The starting design is an antibody Fv modelled against mitochondrial glutaredoxin-2, with its heavy chain (HC) making most of the contact and its light chain (LC) adding a loop at one side.

Target sequence: MGNSVSTVGLSNDTAANQIQEIISDNCVVIFSKTTCPYCNMAKKLFEDMNINYTAVELDINTNGSQFQDILEQMTGGRTVPRVFVNGTFVGGATDTKRLHEEGKLLPLVHQCQVKGKTQTAM

Starting design: VH: QVQLVQSGAEVKKPGSSVKVSCKASGGYFEISLYSWVRQAPGQGLEYLGYIRPLNELTNYNEKFKGRVTITADKSTSTAYMELSSLRSEDTAVYYCARQQDKSYYFFEGFDVWGQGTMVTVSS VL: DVVMTQSPLSLPVTLGQPASISCRSSQSLVLFSGYTSLNWFQQRPGQSPRRLIYKVSNRASGVPDRFSGSGSGTDFTLKISRVEAEDVGVYYCMQSLQGTATFGQGTKLEIK

Computed backbone of the complex, before any changes:
């Protein structure tokens, strides 16, 4: 046995940085599991508005359980989905649906999609 | 855009408590983080803690744990900081600040600050 | 606990000349390649602080390009290429790891 009981993989700091990069590099991110009904509800919400999203499927990701632990520290909950828009946690499925119904979701999305379009003029 | 407006100055006796309010306007109150920072006269800045109103998640500077309580009222878009067992050393301007974060884990500082609330603790 | 140490604590500068403020942390602020949670704030006399620089070198919105940040590990620097009268105030560095924050003591910038 080595100098520790090691499940050699990502350190928590490295995993947290990967999560940060994912939510910074993509306008809409859904941390998800492939069989989760609430995750499918959140995905359908964005699909119905013709909004592209990035899904990170924690049940098939090698570091999925570790990502859930870090997401719990970041968001206060371990459940899926964890939905981020423009790098900001907006909630789970029901929270995201409520923001949409209040007219607050689409303006947040437009902040990061509009930014991408203005940078391609050459 | 987002503005943070704090309650007025307070004069308190040692051993009492103070509760400072911070009303946010023009923003997404529930999903933002609201932090409290204080500044004693002629001194530097000192972090107290934060709240995320969405799920009332809090974090406190260990120095103040047990004396500071941070709460939020989503219906009024208002964060509160209560400091108990006041001492003369707690005399300071208390600021609320919004955390412009993409993640609480590695946040990018405080992008919006309240005007500050002077709390004076005198015997 | 992470301790943040600034120098100098007082910085008199002639208008139009450069200024440099050092900030040192008691431990490395580099968690991953490219991630360092070091920020700079300016507090003008009688005002609330405002953010100048985040993630070592990124200027906040509305901050003039005469302000720049640099550094890595434990050593960080805020530079003002040409000091203007409006730059008078106190400058703070801040680390922000894992949901906590620690400020330096502050550097008071004054015009000679």
């Amino acid at each position: 046995m080595g100098n520790s009981v090691s499940t050699v993989g990502l350190s928590n700091d490295t995993a947290a940085n990967q999560i940060q990069e994912i939510i910074s590099d993509n306008c809409v991110v859904i941390f998800s599991k492939t069989t989760c009904p609430y995750c499918n509800m959140a995905k359908k919400l964005f699909e119905d508005m013709n909004i592209n999203y990035t899904a990170v499927e924690l049940d098939i990701n090698t570091n999925g359980s570790q990502f859930q632990d870090i997401l719990e520290q970041m968001t206060g909950g371990r459940t899926v989905p964890r939905v981020f828009v423009n790098g900001t946690f907006v909630g789970g499925a029901t929270d995201t649906k409520r923001l949409h119904e209040e007219g607050k979701l689409l303006p947040l999305v437009h902040q990061c999609q509009v930014k991408g379009k203005t940078q391609t003029a050459m | 855009q987002v503005q943070l407006v704090q309650s007025g100055a307070e004069v308190k006796k040692p051993g009492s408590s103070v509760k400072v309010s911070c009303k946010a306007s023009g923003g997404y109150f529930e999903i933002s983080l609201y932090s409290w920072v204080r500044q004693a006269p002629g001194q530097g800045l000192e972090y107290l803690g934060y709240i995320r109103p969405l799920n009332e998640l809090t974090n406190y500077n260990e120095k103040f744990k047990g004396r500071v309580t941070i709460t939020a009222d989503k219906s009024t878009s208002t964060a509160y900081m209560e400091l108990s067992s006041l001492r003369s050393e707690d005399t300071a301007v208390y600021y609320c600040a919004r955390q412009q974060d993409k993640s609480y884990y590695f946040f990018e500082g405080f992008d919006v600050w309240g005007q500050g609330t002077m709390v004076t603790v005198s015997s | 606990d992470v301790v943040m140490t600034q120098s100098p604590l007082s910085l008199p500068v002639t208008l139009g000349q450069p200024a440099s403020i050092s900030c040192r942390s008691s431990q490395s602020l580099v968690l991953f390649s490219g991630y360092t949670s070091l920020n700079w704030f300016q507090q003008r006399p009688g005002q609330s602080p405002r953010r100048l620089i985040y993630k070592v070198s990124n200027r906040a919105s509305g901050v003039p390009d005469r302000f720049s940040g640099s550094g890595s590990g434990t050593d960080f620097t805020l530079k003002i290429s040409r000091v203007e009268a409006e730059d008078v105030g106190v400058y703070y560095c801040m680390q922000s790891l894992q949901g906590t924050a620690t400020f330096g003591q502050g550097t008071k910038l004054e015009i000679k």

Every structure and binding outcome here comes from computation rather than experiment. Numbering is sequential along each chain. Binder residues are marked HC or LC, and unmarked residues belong to the target.

In CDR-H1, HC Tyr28 lies against Lys104 and Leu108, HC Glu30 forms a salt bridge with Arg98, and HC Ile31 touches Thr88, Val90 and Leu108. In CDR-H2, HC Arg52 and HC Asn55 hydrogen-bond to the backbones of Met74 and Thr75 respectively, while HC Leu54 covers Phe89 and HC Leu57 meets Gly76. In CDR-H3, HC Ser103 hydrogen-bonds to Gln20, HC Tyr104 rests on Gln73 and Met74, and HC Tyr105 meets Ala16. LC Phe32, in CDR-L1, lies along the helix bearing Asp13, Ala16 and Asn17.

Step 1 is HC Y28I, and the predicted call is better than the start. Isoleucine keeps the tyrosine's contacts with Lys104 and Leu108, while nearby HC Glu30 gains packing against Leu99 and a salt bridge to Lys104. A compact aliphatic side chain may cover this helical patch while letting the loop settle closer. This variant becomes the running best.

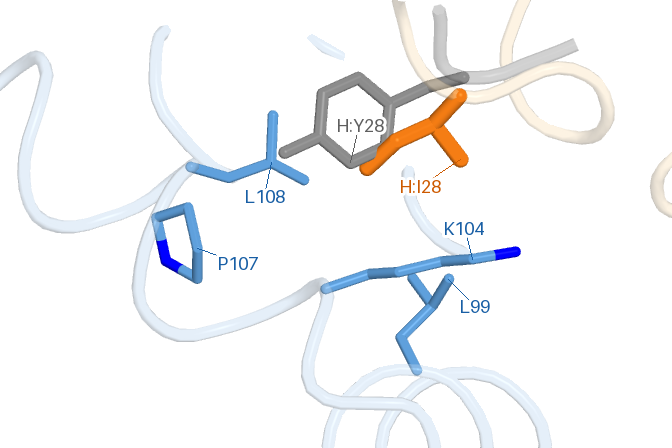
HC Y28I beside Leu99, Lys104 and Leu108, with the old side chain gray, the new one orange and target residues blue. In every panel, a dashed line is a polar contact in that particular model; the text counts only contacts that most of the models share.

Step 2 pairs HC I28F with HC R52Q, and the predicted binding outlook is strongly negative. The complex cannot be modelled reliably, so there are no new contacts to read. Phenylalanine might crowd Lys104 and Leu108, or glutamine might fall short of the Met74 backbone, but this step cannot separate their effects. Neither is kept.

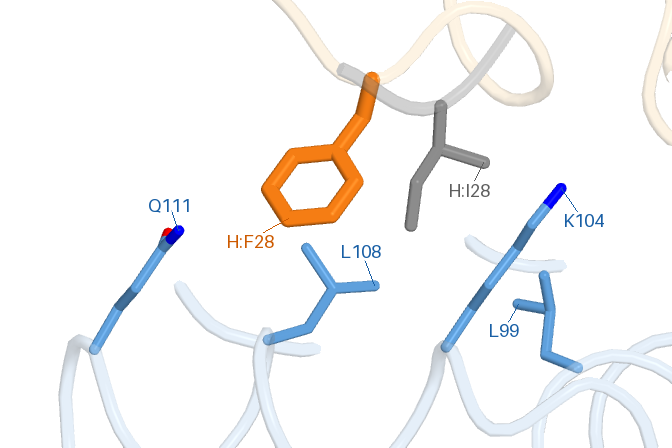
HC I28F with Leu99, Lys104, Leu108 and Gln111.

Step 3, HC I31V, increases binding according to the structural model. One methylene smaller, valine stays on the strand residues Thr88 and Val90 but gives up Leu108, and HC Glu30 now also packs against Lys104. Losing a contact can accompany a gain, perhaps because the loop fits more comfortably. The valine is carried forward.

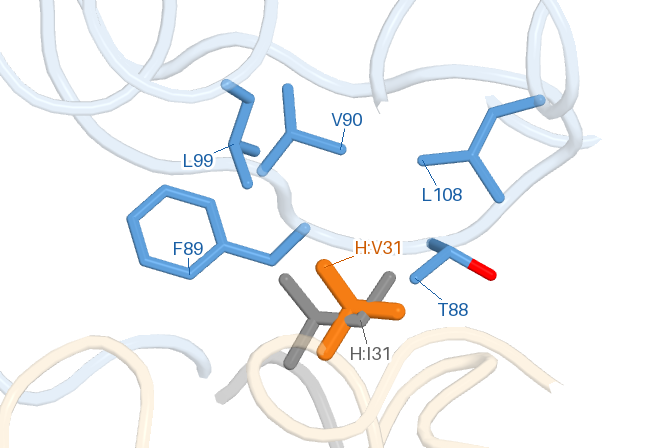
HC I31V among Thr88, Val90, Leu99 and Leu108.

Step 4 is LC F32M, and the computed call is no real difference. Methionine retains Ala16 and Asn17 but loses Asp13, and HC Glu30 loses its packing on Leu99 and Lys104. A flexible hydrophobic chain seems an adequate stand-in for the ring, but the running best keeps phenylalanine.

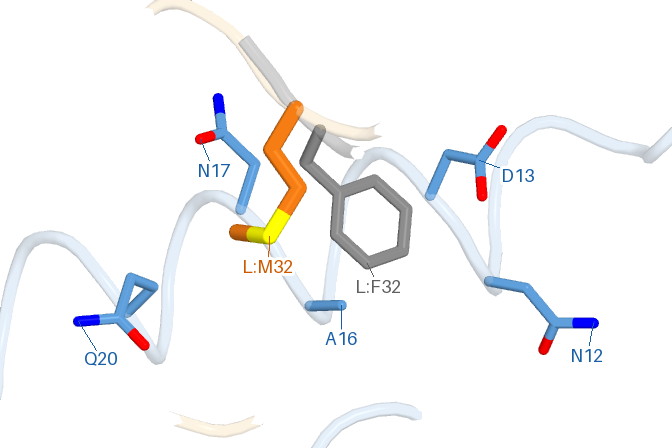
LC F32M alongside Asp13, Ala16 and Asn17.

For step 5, HC Y105L, the modelled outlook is likely neutral. In the running best the tyrosine leans on Met74, whereas leucine only grazes Ala16. That Met74 contact apparently contributes little here. Tyrosine stays.

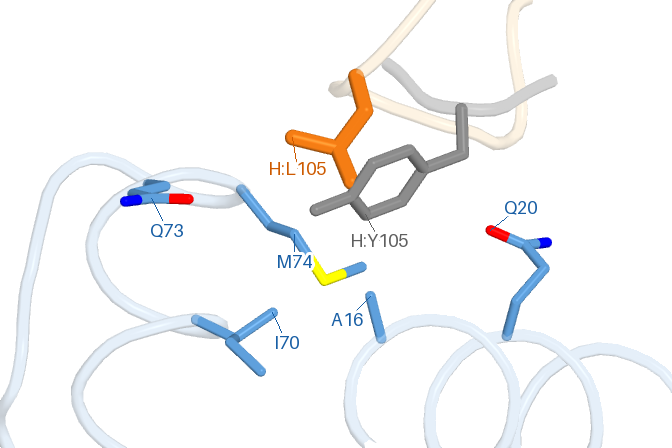
HC Y105L near Ala16, Gln20 and Met74.

Step 6, HC D101Q, leaves predicted binding essentially unaffected. The aspartate's backbone hydrogen bond to Thr88 gives way to glancing contact with Met74 and Gly87. HC Tyr104 picks up Ala16 and Ile70, and HC Tyr105 bonds to Asp13, but LC Phe32 leaves Ala16 and LC Ser33 loses its hydrogen bond to Asn17. Gains and losses plausibly cancel, and the substitution is set aside.

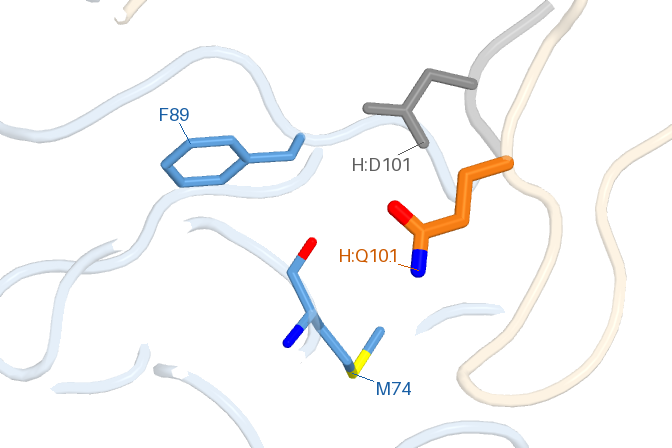
HC D101Q with Met74 and Phe89.

Step 7 is HC S103G, and the predicted call is better. Serine's hydrogen bond to Gln20 goes, and glycine only brushes Gln20, Ile23, Met74 and Gly87. However, HC Lys102 now bonds through its backbone to Gln20 and also to the backbone of Asn86, while HC Tyr104 gains Ala16 as LC Phe32 loses it. Glycine's small size and backbone freedom probably let its neighbours engage. It joins the running best.

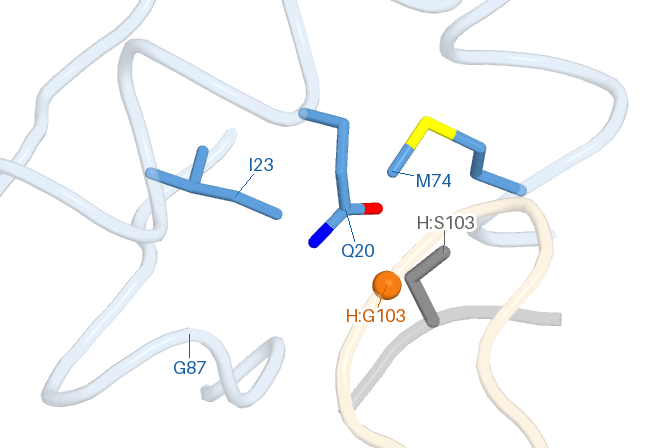
HC S103G facing Gln20, Ile23, Met74 and Gly87.

For step 8, HC Y105V, the computed outlook is strongly negative. The tyrosine now sits on Ala16, whereas valine finds no lasting contact. The backbone bonds from HC Asp101 to Thr88 and HC Lys102 to Gln20 disappear, and HC Tyr104 leaves Ile70. New LC contacts with Ala16 and Asp13 do not compensate. Since leucine is tolerated, albeit in an earlier background, the trouble may be valine's branching next to the backbone, which could distort the loop. Tyrosine is retained.

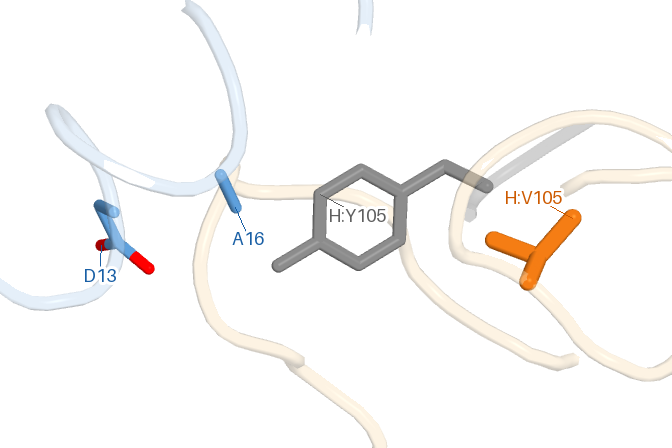
HC Y105V near Asp13 and Ala16.

Step 9, LC F32Y, leaves binding about the same according to the model. Either ring rests on Asn17, the added hydroxyl shows no new partner, and HC Tyr105 slips off Ala16. The running best is unchanged.

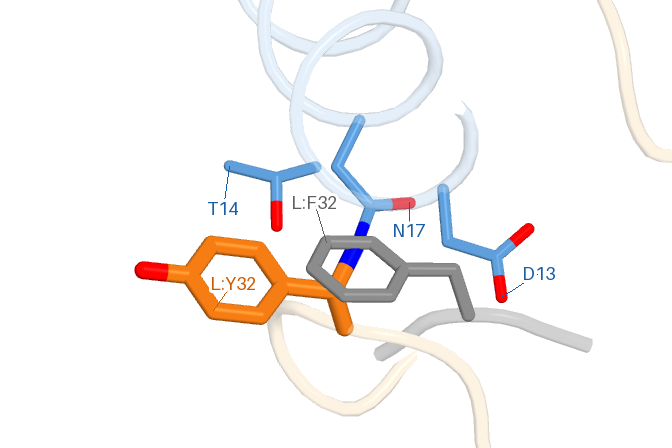
LC F32Y beside Asp13, Thr14 and Asn17.

Step 10 is HC R52N, and the predicted call is far worse. Arginine hydrogen-bonds to the Met74 backbone, but with asparagine no dependable binding arrangement emerges. This echoes step 2 and suggests that shorter, neutral amides cannot replace arginine's reach or charge. Arginine stays.

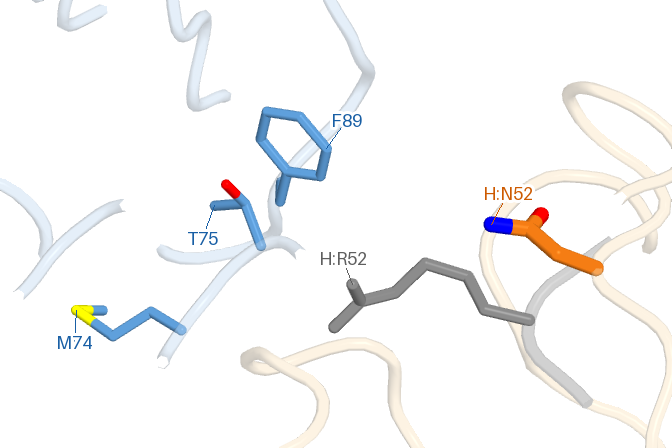
HC R52N with Met74, Thr75 and Phe89.

Step 11 combines LC F32Y with LC S33N, and the modelled outlook is positive. The ring now reaches Gln20 as well as Asn17, while LC position 33 trades a faint contact with Asn17 for one with Glu21. HC Tyr105 gains a hydrogen bond to Asn17 and packing against Gln20. Because LC F32Y alone is neutral, the asparagine seems to matter, either by itself or together with the tyrosine, perhaps by repositioning neighbours. Both are carried forward.

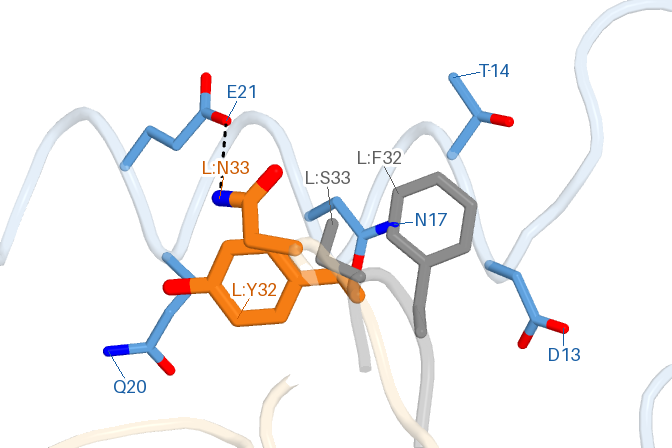
LC F32Y and LC S33N along Asn17, Gln20 and Glu21.

Step 12, HC E30D with HC D101L, sharply decreases predicted binding. No trustworthy placement on the target is found. The shorter aspartate might lose the glutamate's packing on Leu99 and salt bridge to Lys104, and leucine might disturb the backbone bond to Thr88. Either or both could be responsible, and neither is kept.

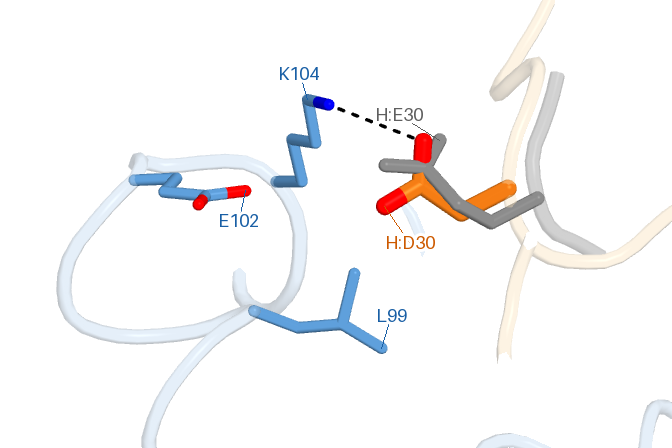
HC E30D among Leu99, Glu102 and Lys104.

Step 13 is HC V31I, and the computed call is far worse. Isoleucine adds Leu108 to Thr88 and Val90 again, but HC Glu30 loses its packing on Lys104, and HC Tyr105 loses Asn17 and Gln20. Read with step 3, this suggests that a little extra bulk here shifts contacts across the interface. Valine stays.

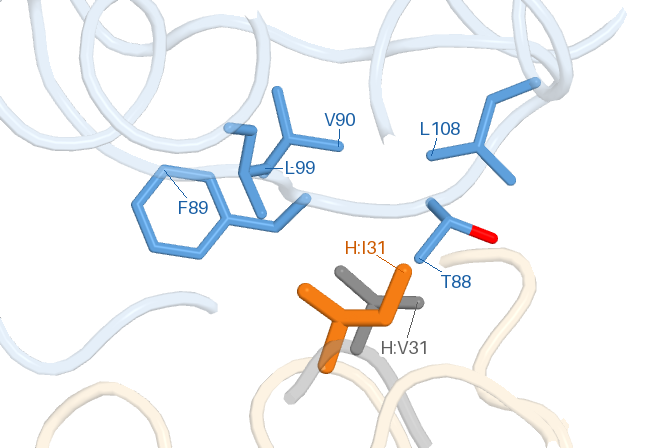
HC V31I beside Thr88, Val90, Leu99 and Leu108.

For step 14, HC K102S, the predicted outlook is strongly negative. Lysine's hydrogen bonds to Gln20 and Asn86 vanish, serine merely skims Gln20, Ile23 and Gly87, and HC Tyr104 loses its bond to Gln73. Even the bond made by the lysine's backbone is lost, so its side chain probably helps position the loop. The substitution is dropped.

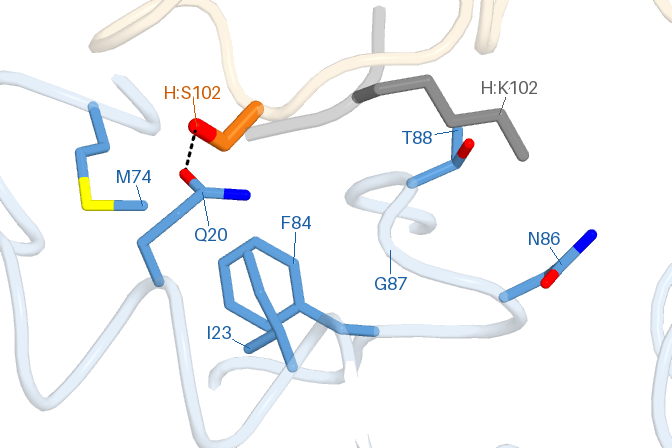
HC K102S near Gln20, Ile23, Asn86 and Gly87.

The best design overall is the step 11 variant, carrying HC Y28I, HC I31V, HC S103G, LC F32Y and LC S33N. Its interface is confidently modelled, and its predicted binding is far better than the start's.

Final design: VH: QVQLVQSGAEVKKPGSSVKVSCKASGGIFEVSLYSWVRQAPGQGLEYLGYIRPLNELTNYNEKFKGRVTITADKSTSTAYMELSSLRSEDTAVYYCARQQDKGYYFFEGFDVWGQGTMVTVSS VL: DVVMTQSPLSLPVTLGQPASISCRSSQSLVLYNGYTSLNWFQQRPGQSPRRLIYKVSNRASGVPDRFSGSGSGTDFTLKISRVEAEDVGVYYCMQSLQGTATFGQGTKLEIK

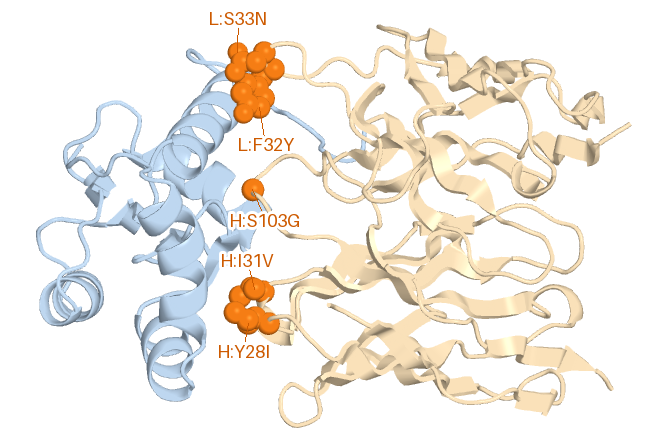
The whole final complex, with the target pale blue, the binder pale orange and side chains that differ from the start as orange spheres.

Against this target, the predictions favor compact hydrophobic side chains in CDR-H1: isoleucine at HC 28 on Lys104 and Leu108, and valine at HC 31 on Thr88 and Val90, with glutamate at HC 30 reaching Lys104. They favor arginine at HC 52 for the Met74 backbone and Phe89, beside HC Leu54 on the strand. In CDR-H3, they favor lysine at HC 102 and glycine at HC 103, whose backbone bonds to that of Gly87 in the final model. HC Tyr104 spans Ala16, Ile70 and Met74, while HC Tyr105 and LC Tyr32, accompanied by LC Asn33, cover Asn17 and Gln20.

LC 32 tolerates some variety, but the predictions argue against isoleucine at HC 31, a short amide at HC 52, serine at HC 102, valine at HC 105, and HC Asp30 combined with HC Leu101. Above all, they favor side chains that let neighbouring residues keep their packing and hydrogen bonds.